# Reviewing an antibody Fv against quinol monooxygenase YgiN

The binder covered a helical stretch of YgiN, a quinol monooxygenase from Hyphomicrobiales, and the strand that follows it. This surface mixes charged and polar side chains with nonpolar ones. In the starting design, the heavy chain lay over the helical part, while the light chain reached from there to the strand.

Target sequence: MSYIVVARWVAKKEHQGDIERILQEFVPQCLTEPGCRSFVAHQSVERPQEFLLYEHYGEEKDFTDHQATSHFKELVLQRAVPLLESRERVPYRILA

Starting design: VH: QVQLVQSGAEVKKPGASVKVSCKASGYTFTDDYMHWVRQAPGQGLEWMGWISPKDGKTNFAQIFQGRVTLTRDTSISTAYMDLNRLKSDDTAVYYCARDDLDFPGSVSIVLDVWGAGTTVTVSS VL: DIQMTQSPSSLSASVGDRVTITCQASQDTGEPVNWYQQQPGKAPKLLIYDTSKLQTGVPSRFSGSGSGTDFTFTISSLQPEDIGTYYCQQYYQALTFGGGTKLEIK

This is the structural model for those sequences.
Amino acid sequence: MSYIVVARWVAKKEHQGDIERILQEFVPQCLTEPGCRSFVAHQSVERPQEFLLYEHYGEEKDFTDHQATSHFKELVLQRAVPLLESRERVPYRILA
Amino acid sequence: QVQLVQSGAEVKKPGASVKVSCKASGYTFTDDYMHWVRQAPGQGLEWMGWISPKDGKTNFAQIFQGRVTLTRDTSISTAYMDLNRLKSDDTAVYYCARDDLDFPGSVSIVLDVWGAGTTVTVSS
Amino acid sequence: DIQMTQSPSSLSASVGDRVTITCQASQDTGEPVNWYQQQPGKAPKLLIYDTSKLQTGVPSRFSGSGSGTDFTFTISSLQPEDIGTYYCQQYYQALTFGGGTKLEIK
């Protein structure tokens, strides 16, 4: 039932501050989505270019709906992605 | 109906610059992104970059960095592509294409409406 | 950056034939693929988005499928007006087109 997504972003050297600002704008908009139960963006204490996004959706369709939002397309695909060295995204299910 | 109308053909010498315009109608110009794509004679499509008309932010393909400038005038719903230090291999048709942020049900970047293209010829 | 390799680069087929074009990404990005048609002398036109969805007004003889690195575009029964060049496109770090497939009618 629940659908968990863990995303790991590594910002380009000069752009960690830009990614911080993008995430600060993006997370509140994700939380307006009916299917997004929680969304927490984290920055590594030791490696501030590295970010971890913990995303909790009601079901897999809610994640697809999240990707179809204008805020995802603009803030993630258009704005953030060009400023990243790498990104990955892995689904999980809750065990405990 | 959504339309993108581009400026006319250009003939340039190596080392010159060219400015191509793309006038949008049938939608709110500031709601969507504008991309530029070129096509050399007999070749495939090559993405150049995008502009957000709302705030003027841009992103460019690596090979065009430092040579391409994208601008817009929101008062006349027009986007512009400037390419400088032209070389003969810049001879191509240059297209503008709309990236509709609200394109129904899409989870990716989709170029849904294209201009007819502007031929730029660079010859010595 | 991702590279998109289309196969074949050109093909010739008869009206009524089933036509298949493939597009291979250089790595599995998890991203979908879009397909465009460019008829001679015209701008590209969107046919298929998000791998398998038809754009409004596109005939049902066109279809798309695939996942991972391998994507397929199919015309179930070729018509004379389908002549042109077909391009796949993906967005991962940048917007990338395949090299194109030129389709001719015998």

All structures and binding effects here were computed, not measured, so each is a prediction. Residues are numbered sequentially along each chain, without an antibody numbering scheme. Each round applied its replacements together to the template, the best design up to that point, and was compared with it.

## Round 1

Heavy-chain V107T was combined with light-chain G30N/Y92F. Val107 had rested against target Gln67 and Ala68, Gly30 had made no lasting contact, and Tyr92 had packed and hydrogen-bonded with target Arg87. The predicted effect on binding was favorable, and this design became the template.

Thr107 kept valine's contacts, and Phe92 stayed against Arg87, though with less hydrogen bonding. Asn30 added hydrogen bonds involving the backbone at target Arg89. That attachment to the strand was a plausible source of the gain, although no replacement was tested alone.

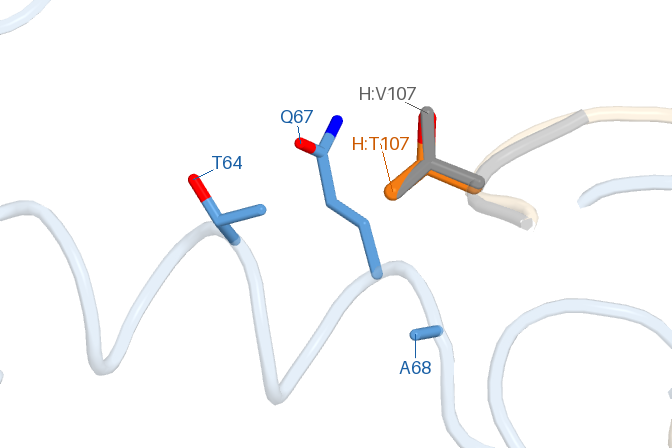
Heavy-chain V107T beside target Thr64, Gln67 and Ala68, with the old side chain gray, the new one orange and target residues blue. Here and below, any dashes link polar atoms that lie close in one sampled model; some don't hold up in repeat predictions, and the text doesn't count them.

## Round 2

Heavy-chain L101M/S106T altered CDR-H3, the third heavy-chain binding loop. Both original residues had formed backbone hydrogen bonds with target Lys73, and Leu101 had also pressed against Lys73 and Glu74. Swapped into the template, the pair impaired predicted binding and was dropped.

Met101 retained only the Glu74 contact, Thr106 merely grazed the target, and light-chain Asn30 lost its bond to the target Arg89 backbone. The new side chains may have shifted the loop backbone away from Lys73.

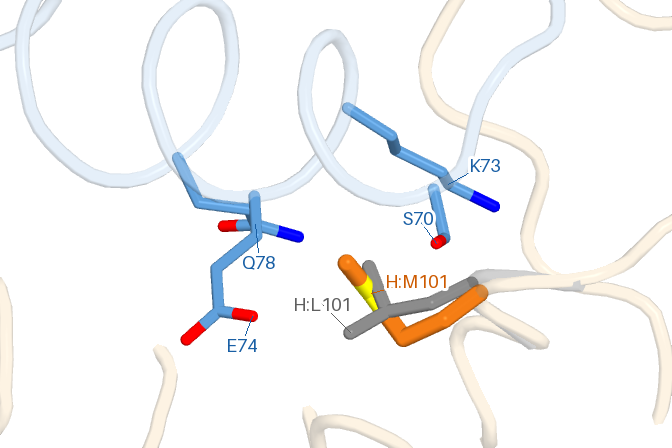
Heavy-chain L101M with target Ser70, Lys73, Glu74 and Gln78.

## Round 3

Heavy-chain L101E/G105F/S106N replaced the same Lys73-binding residues, plus a glycine that had brushed target Ala68. Incorporating them was expected to reduce affinity sharply, so the template stood.

No reliable binding arrangement emerged, leaving no contacts to interpret. Glutamate near target Glu74 could have been repelled, and phenylalanine could have restricted a bend that glycine allowed.

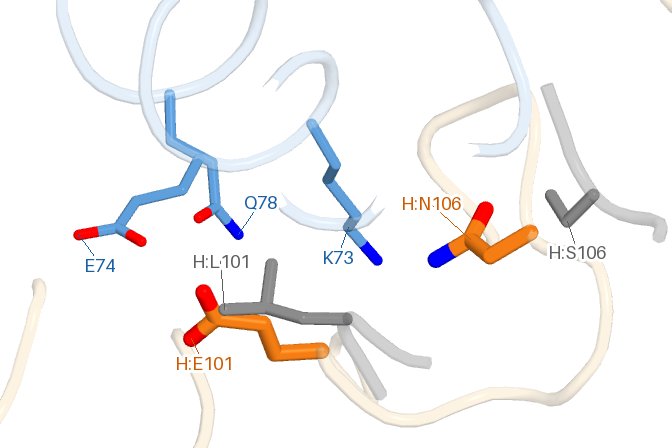
Heavy-chain L101E/S106N with target Lys73, Glu74 and Gln78.

## Round 4

Heavy-chain Y33N/D55N came with light-chain F92M. Tyr33 had hydrogen-bonded to target Glu74 and lain against Glu74 and Gln78. Asp55 had formed a salt bridge with target Arg79, and Phe92 had contacted target Arg87. The computed effect on binding was unfavorable, and the set was discarded.

Asn33 bonded to Gln78 instead of Glu74, while heavy-chain Trp50 lost its own Gln78 bond. Met92 preserved the Arg87 contacts, and heavy-chain Ser106 gained a bond to target Lys73. Neutral Asn55 gave up the salt bridge, possibly part of the cost.

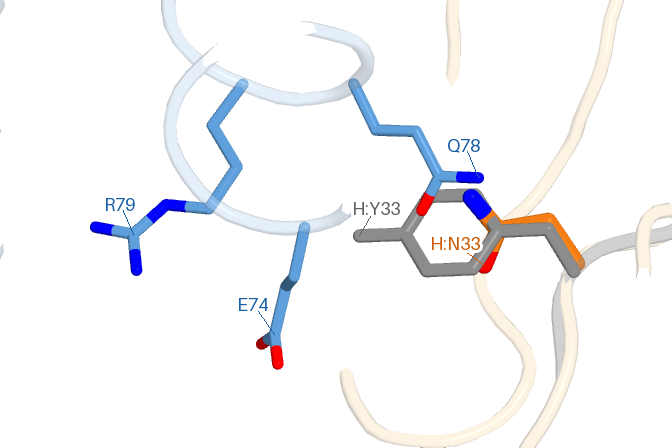
Heavy-chain Y33N with target Glu74, Gln78 and Arg79.

## Round 5

Heavy-chain Y33L/G105M/I109V changed the tyrosine against target Glu74 and Gln78, the glycine near Ala68 and the isoleucine against Leu77. In the model, the swap badly impaired binding, and it was not kept.

Leu33 reached only Gln78, Met105 gained nothing, and the shorter Val109 scarcely met Leu77. Heavy-chain Trp50 and Asp99 lost their bonds to Gln78, although heavy-chain Ser52 gained one, and Leu101 left target Glu74. This suggested a general loosening along the helix.

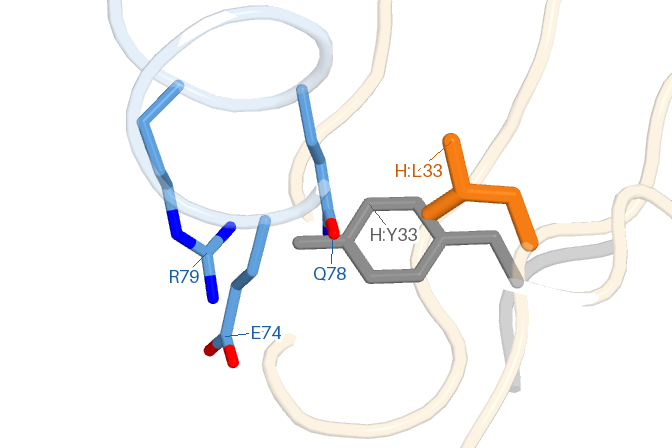
Heavy-chain Y33L with target Glu74, Gln78 and Arg79.

## Round 6

Heavy-chain Y33Q/L101Q was paired with light-chain Y91R. Tyr33 and Leu101 had together covered target Lys73, Glu74 and Gln78. Tyr91 had sat against target Leu77 and Val81 and hydrogen-bonded to the Leu77 backbone. The combination was predicted to lower affinity greatly and was set aside.

The complex could not be modeled with confidence. Arginine would be a poor chemical match for the nonpolar Leu77 and Val81 patch, but either glutamine could also have contributed.

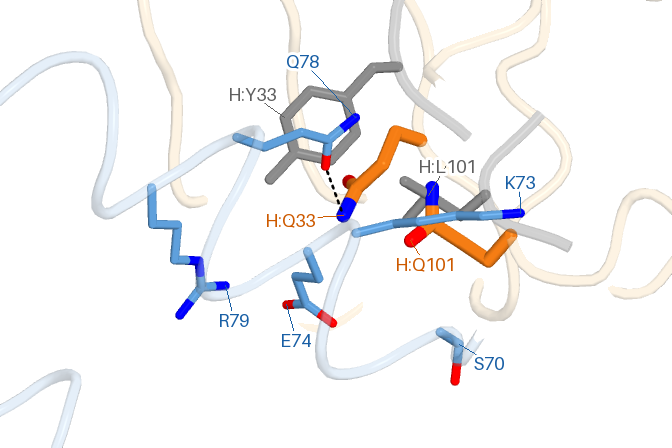
Heavy-chain Y33Q/L101Q with target Ser70, Lys73, Glu74, Gln78 and Arg79.

## Round 7

Light-chain N30D/V33L/F92Y changed the residues holding target Arg89 and Arg87, along with a valine that made no consistent contact. The predicted effect on binding was about neutral, and the template was retained.

Asp30 traded its bond to the Arg89 backbone for a salt bridge with that arginine, perhaps an even exchange. Tyr92 matched phenylalanine's contacts, Leu33 remained off the target, and heavy-chain Ile109 picked up target Gln78.

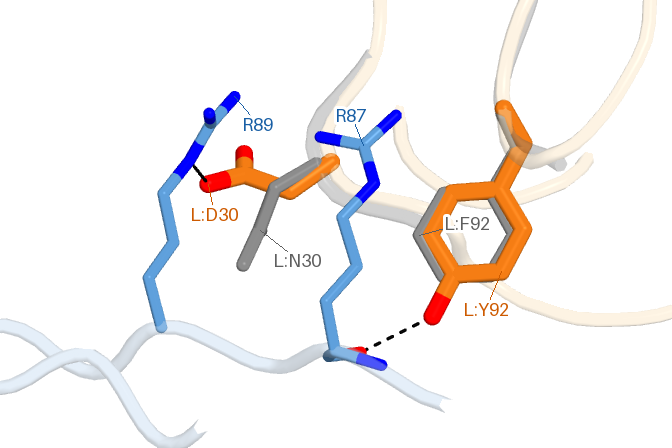
Light-chain N30D/F92Y with target Arg87 and Arg89.

## Round 8

Heavy-chain F103W/G105F accompanied light-chain F92E. Phe103 had made a backbone hydrogen bond with target Lys73, Gly105 had skimmed Ala68, and Phe92 had lain along Arg87. Placed in the template, these changes severely weakened modeled binding and were rejected.

Trp103 lost the Lys73 bond and settled against target Ala68 and Thr69, while Phe105 found no stable partner. Glu92 exchanged packing for a salt bridge with Arg87, and light-chain Asn30 lost its bond to the target Arg89 backbone. The added bulk probably displaced CDR-H3, and the new charge pair evidently did not compensate.

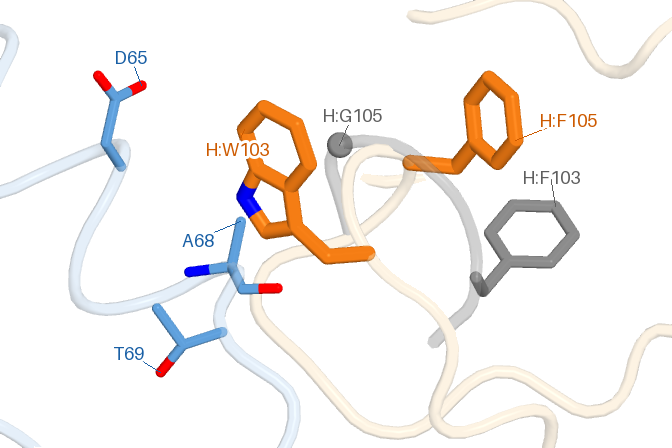
Heavy-chain F103W/G105F with target Asp65, Ala68 and Thr69, the old binder laid onto the new pose.

## Round 9

Heavy-chain L101M/S106G/I109V replaced residues that had held target Lys73, Glu74 and Leu77. Incorporating the set was expected to cut affinity substantially, and the template stayed.

The model gave no dependable placement. Each replacement had also appeared, or its position been altered, in an earlier unfavorable round. Extra flexibility and less nonpolar bulk at 109 may have left the loop poorly supported.

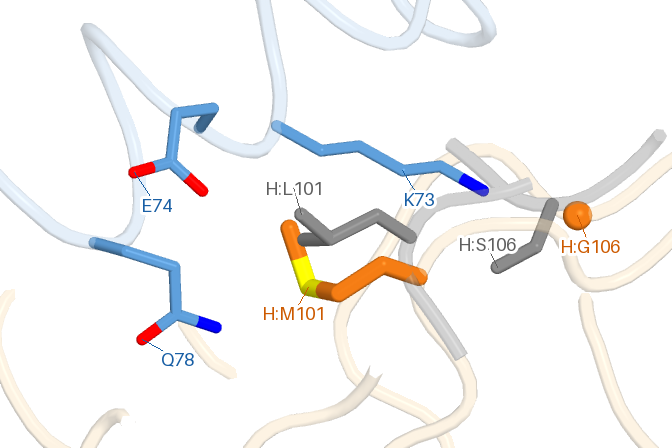
Heavy-chain L101M/S106G with target Lys73, Glu74 and Gln78.

## Round 10

Heavy-chain Y33G/K57L removed the ring against target Glu74 and Gln78 and replaced a lysine whose positive charge had sat close to target Arg79. The predicted effect on binding was favorable, making this the new template.

Leu57 nestled against Arg79, presumably relieving repulsion while offering nonpolar contact. Gly33 hardly reached Gln78 and heavy-chain Trp50 lost its bond there, but Leu101 now touched that glutamine. Tyr33 was therefore dispensable in this setting, despite the earlier losses when it was replaced. Whether glycine helped or was simply tolerated remained unresolved.

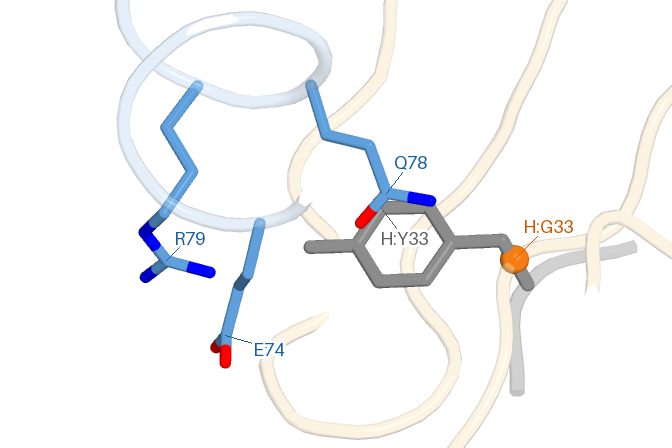
Heavy-chain Y33G with target Glu74, Gln78 and Arg79.

## Round 11

Heavy-chain D102S/S106P was joined by light-chain E31D. Asp102 had only brushed target Ser70 and Lys73, Ser106 had bonded to Lys73 through the backbone, and Glu31 had formed salt bridges with target Arg87 and Arg89. The swap impaired computed binding and was not carried forward.

Ser102 and Pro106 both made backbone bonds with Lys73, but heavy-chain Phe103 lost its own and moved against target Ala68 and Thr69. Asp31 held only Arg89, probably because it was too short to span both arginines.

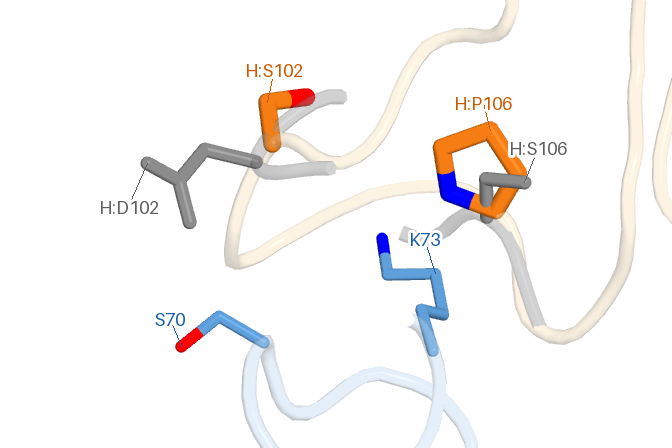
Heavy-chain D102S/S106P with target Ser70 and Lys73.

## Round 12

Heavy-chain D102S/S106T altered the same positions near target Lys73, while light-chain F92N replaced the ring against target Arg87. These replacements were predicted to reduce affinity, leaving the template unchanged.

Ser102 stayed peripheral, and Thr106 kept the Lys73 bond this time. Asn92 preserved the backbone bond with Arg87 but lost the packing, and heavy-chain Asp99 lost its bond to target Gln78. Either loss could have mattered.

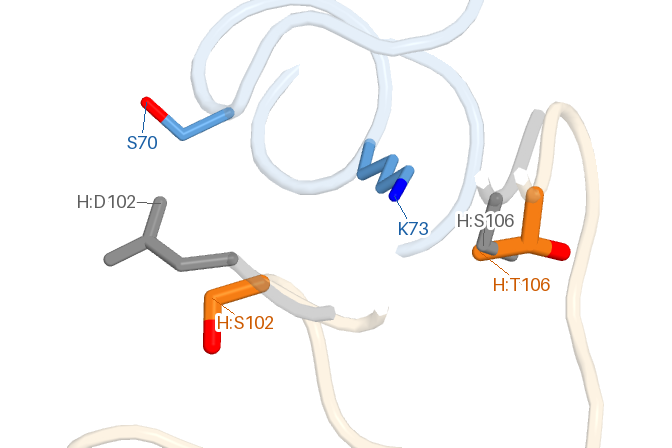
Heavy-chain D102S/S106T with target Ser70 and Lys73.

## Round 13

Heavy-chain H35Q/S52T came with light-chain A94S. His35 and Ala94 had made no persistent target contact, and Ser52 had only grazed target Arg79. The modeled effect on binding was favorable, and all were carried into the template.

Thr52 now leaned on target Gln78, and heavy-chain Trp50 gained contact with target Pro82. Threonine's extra methyl group may have tightened the fit. Gln35 and Ser94 stayed off the target, so the contacts did not explain any part they played.

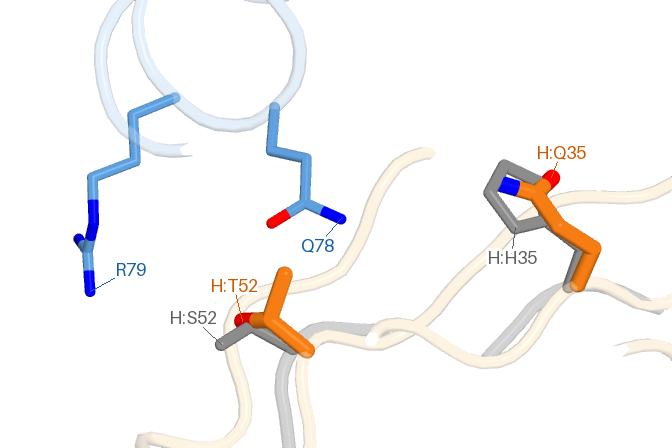
Heavy-chain H35Q/S52T with target Gln78 and Arg79.

## Round 14

Heavy-chain K54R/N59F was combined with light-chain Q93M. In the template, Lys54 had formed a salt bridge with target Glu74, Asn59 had touched Pro82, and Gln93 had hydrogen-bonded to the Leu84 backbone. Swapped in, the set boosted predicted binding and became the template.

Arg54 lost the salt bridge, Phe59 lay against Pro82, and Met93 stretched along target Leu84, Glu85, Ser86 and Arg87. Aromatic rings pair well with proline, and flexible methionine can follow an extended surface. Together these contacts seemingly outweighed the polar ones given up.

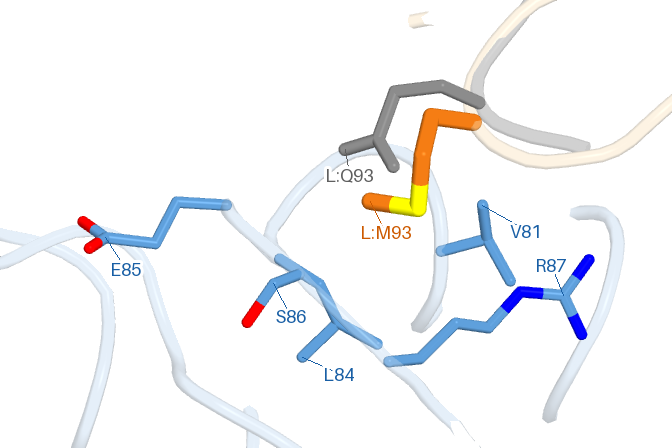
Light-chain Q93M with target Val81, Leu84, Glu85, Ser86 and Arg87.

## Round 15

Heavy-chain T52A/L57E was paired with light-chain E31D. Thr52 had contacted target Gln78, Leu57 had rested on Arg79, and Glu31 had bridged Arg87 and Arg89. Incorporating them was expected to lower affinity, so they were dropped.

Ala52 lost contact, and Glu57 formed no salt bridge with Arg79 despite its opposite charge. Asp31 again missed Arg87. Hydrogen bonds from heavy-chain Ser106 to target Lys73 and from light-chain Asn30 to the Arg89 backbone also disappeared. Lost packing and shorter reach were the likely costs.

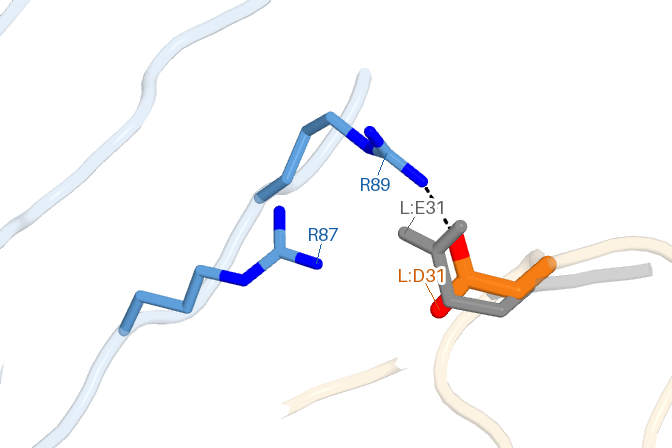
Light-chain E31D with target Arg87 and Arg89.

## Round 16

Heavy-chain D55L/L101S/S106E changed an aspartate that no longer held the target, the leucine covering target Lys73, Glu74 and Gln78, and the serine hydrogen-bonded to Lys73. The predicted effect on binding was strongly unfavorable, and the template was kept.

No trustworthy complex was obtained. Serine would remove most of leucine's nonpolar surface, and glutamate may have been too large for position 106.

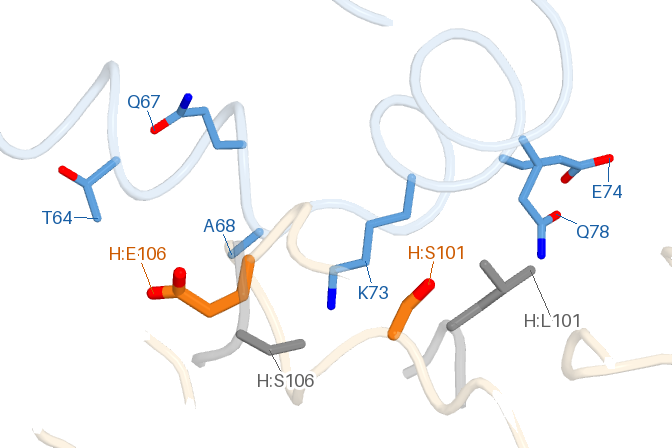
Heavy-chain L101S/S106E with target Thr64, Gln67, Ala68, Lys73, Glu74 and Gln78, the variant laid onto the earlier design's pose.

## The resulting design

The round 14 design was the best overall, predicted to bind far better than the start, with a confidently modeled interface. It carried heavy-chain Y33G/H35Q/S52T/K54R/K57L/N59F/V107T and light-chain G30N/Y92F/Q93M/A94S.

Final sequence: VH: QVQLVQSGAEVKKPGASVKVSCKASGYTFTDDGMQWVRQAPGQGLEWMGWITPRDGLTFFAQIFQGRVTLTRDTSISTAYMDLNRLKSDDTAVYYCARDDLDFPGSTSIVLDVWGAGTTVTVSS VL: DIQMTQSPSSLSASVGDRVTITCQASQDTNEPVNWYQQQPGKAPKLLIYDTSKLQTGVPSRFSGSGSGTDFTFTISSLQPEDIGTYYCQQYFMSLTFGGGTKLEIK

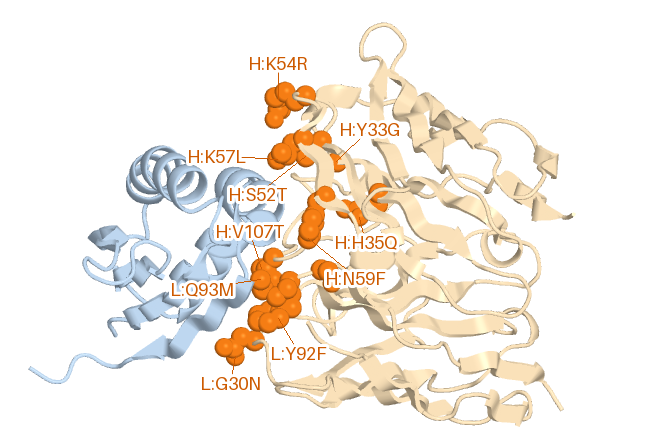
The whole final complex, with the target pale blue, the binder pale orange and side chains that differ from the start as orange spheres.

## What the predictions favor

Because replacements came in groups, these preferences are inferences. The predictions favored a largely intact CDR-H3 around target Lys73, with backbone bonds from heavy-chain Leu101, Phe103 and Ser106. Every set that changed leucine at 101 or the small serine at 106 fared worse, as did those putting bulk at Gly105 or shortening Ile109 against target Leu77.

Farther along the helix, they favored close packing: heavy-chain Trp50 and Thr52 at target Gln78, supported by a hydrogen bond from Asp99, nonpolar Leu57 at target Arg79, and aromatic Phe59 at target Pro82. Light-chain Tyr91 suited the target's Leu77 and Val81 patch.

On the strand, the favored light-chain residues were asparagine or aspartate at 30 for target Arg89, a glutamate at 31 long enough to reach both Arg87 and Arg89, an aromatic ring at 92, and methionine at 93. The predictions argued against shortening Glu31, placing like charge beside target Arg79, or giving up packing at heavy-chain 57 or light-chain 92 merely to offer an arginine an opposite charge.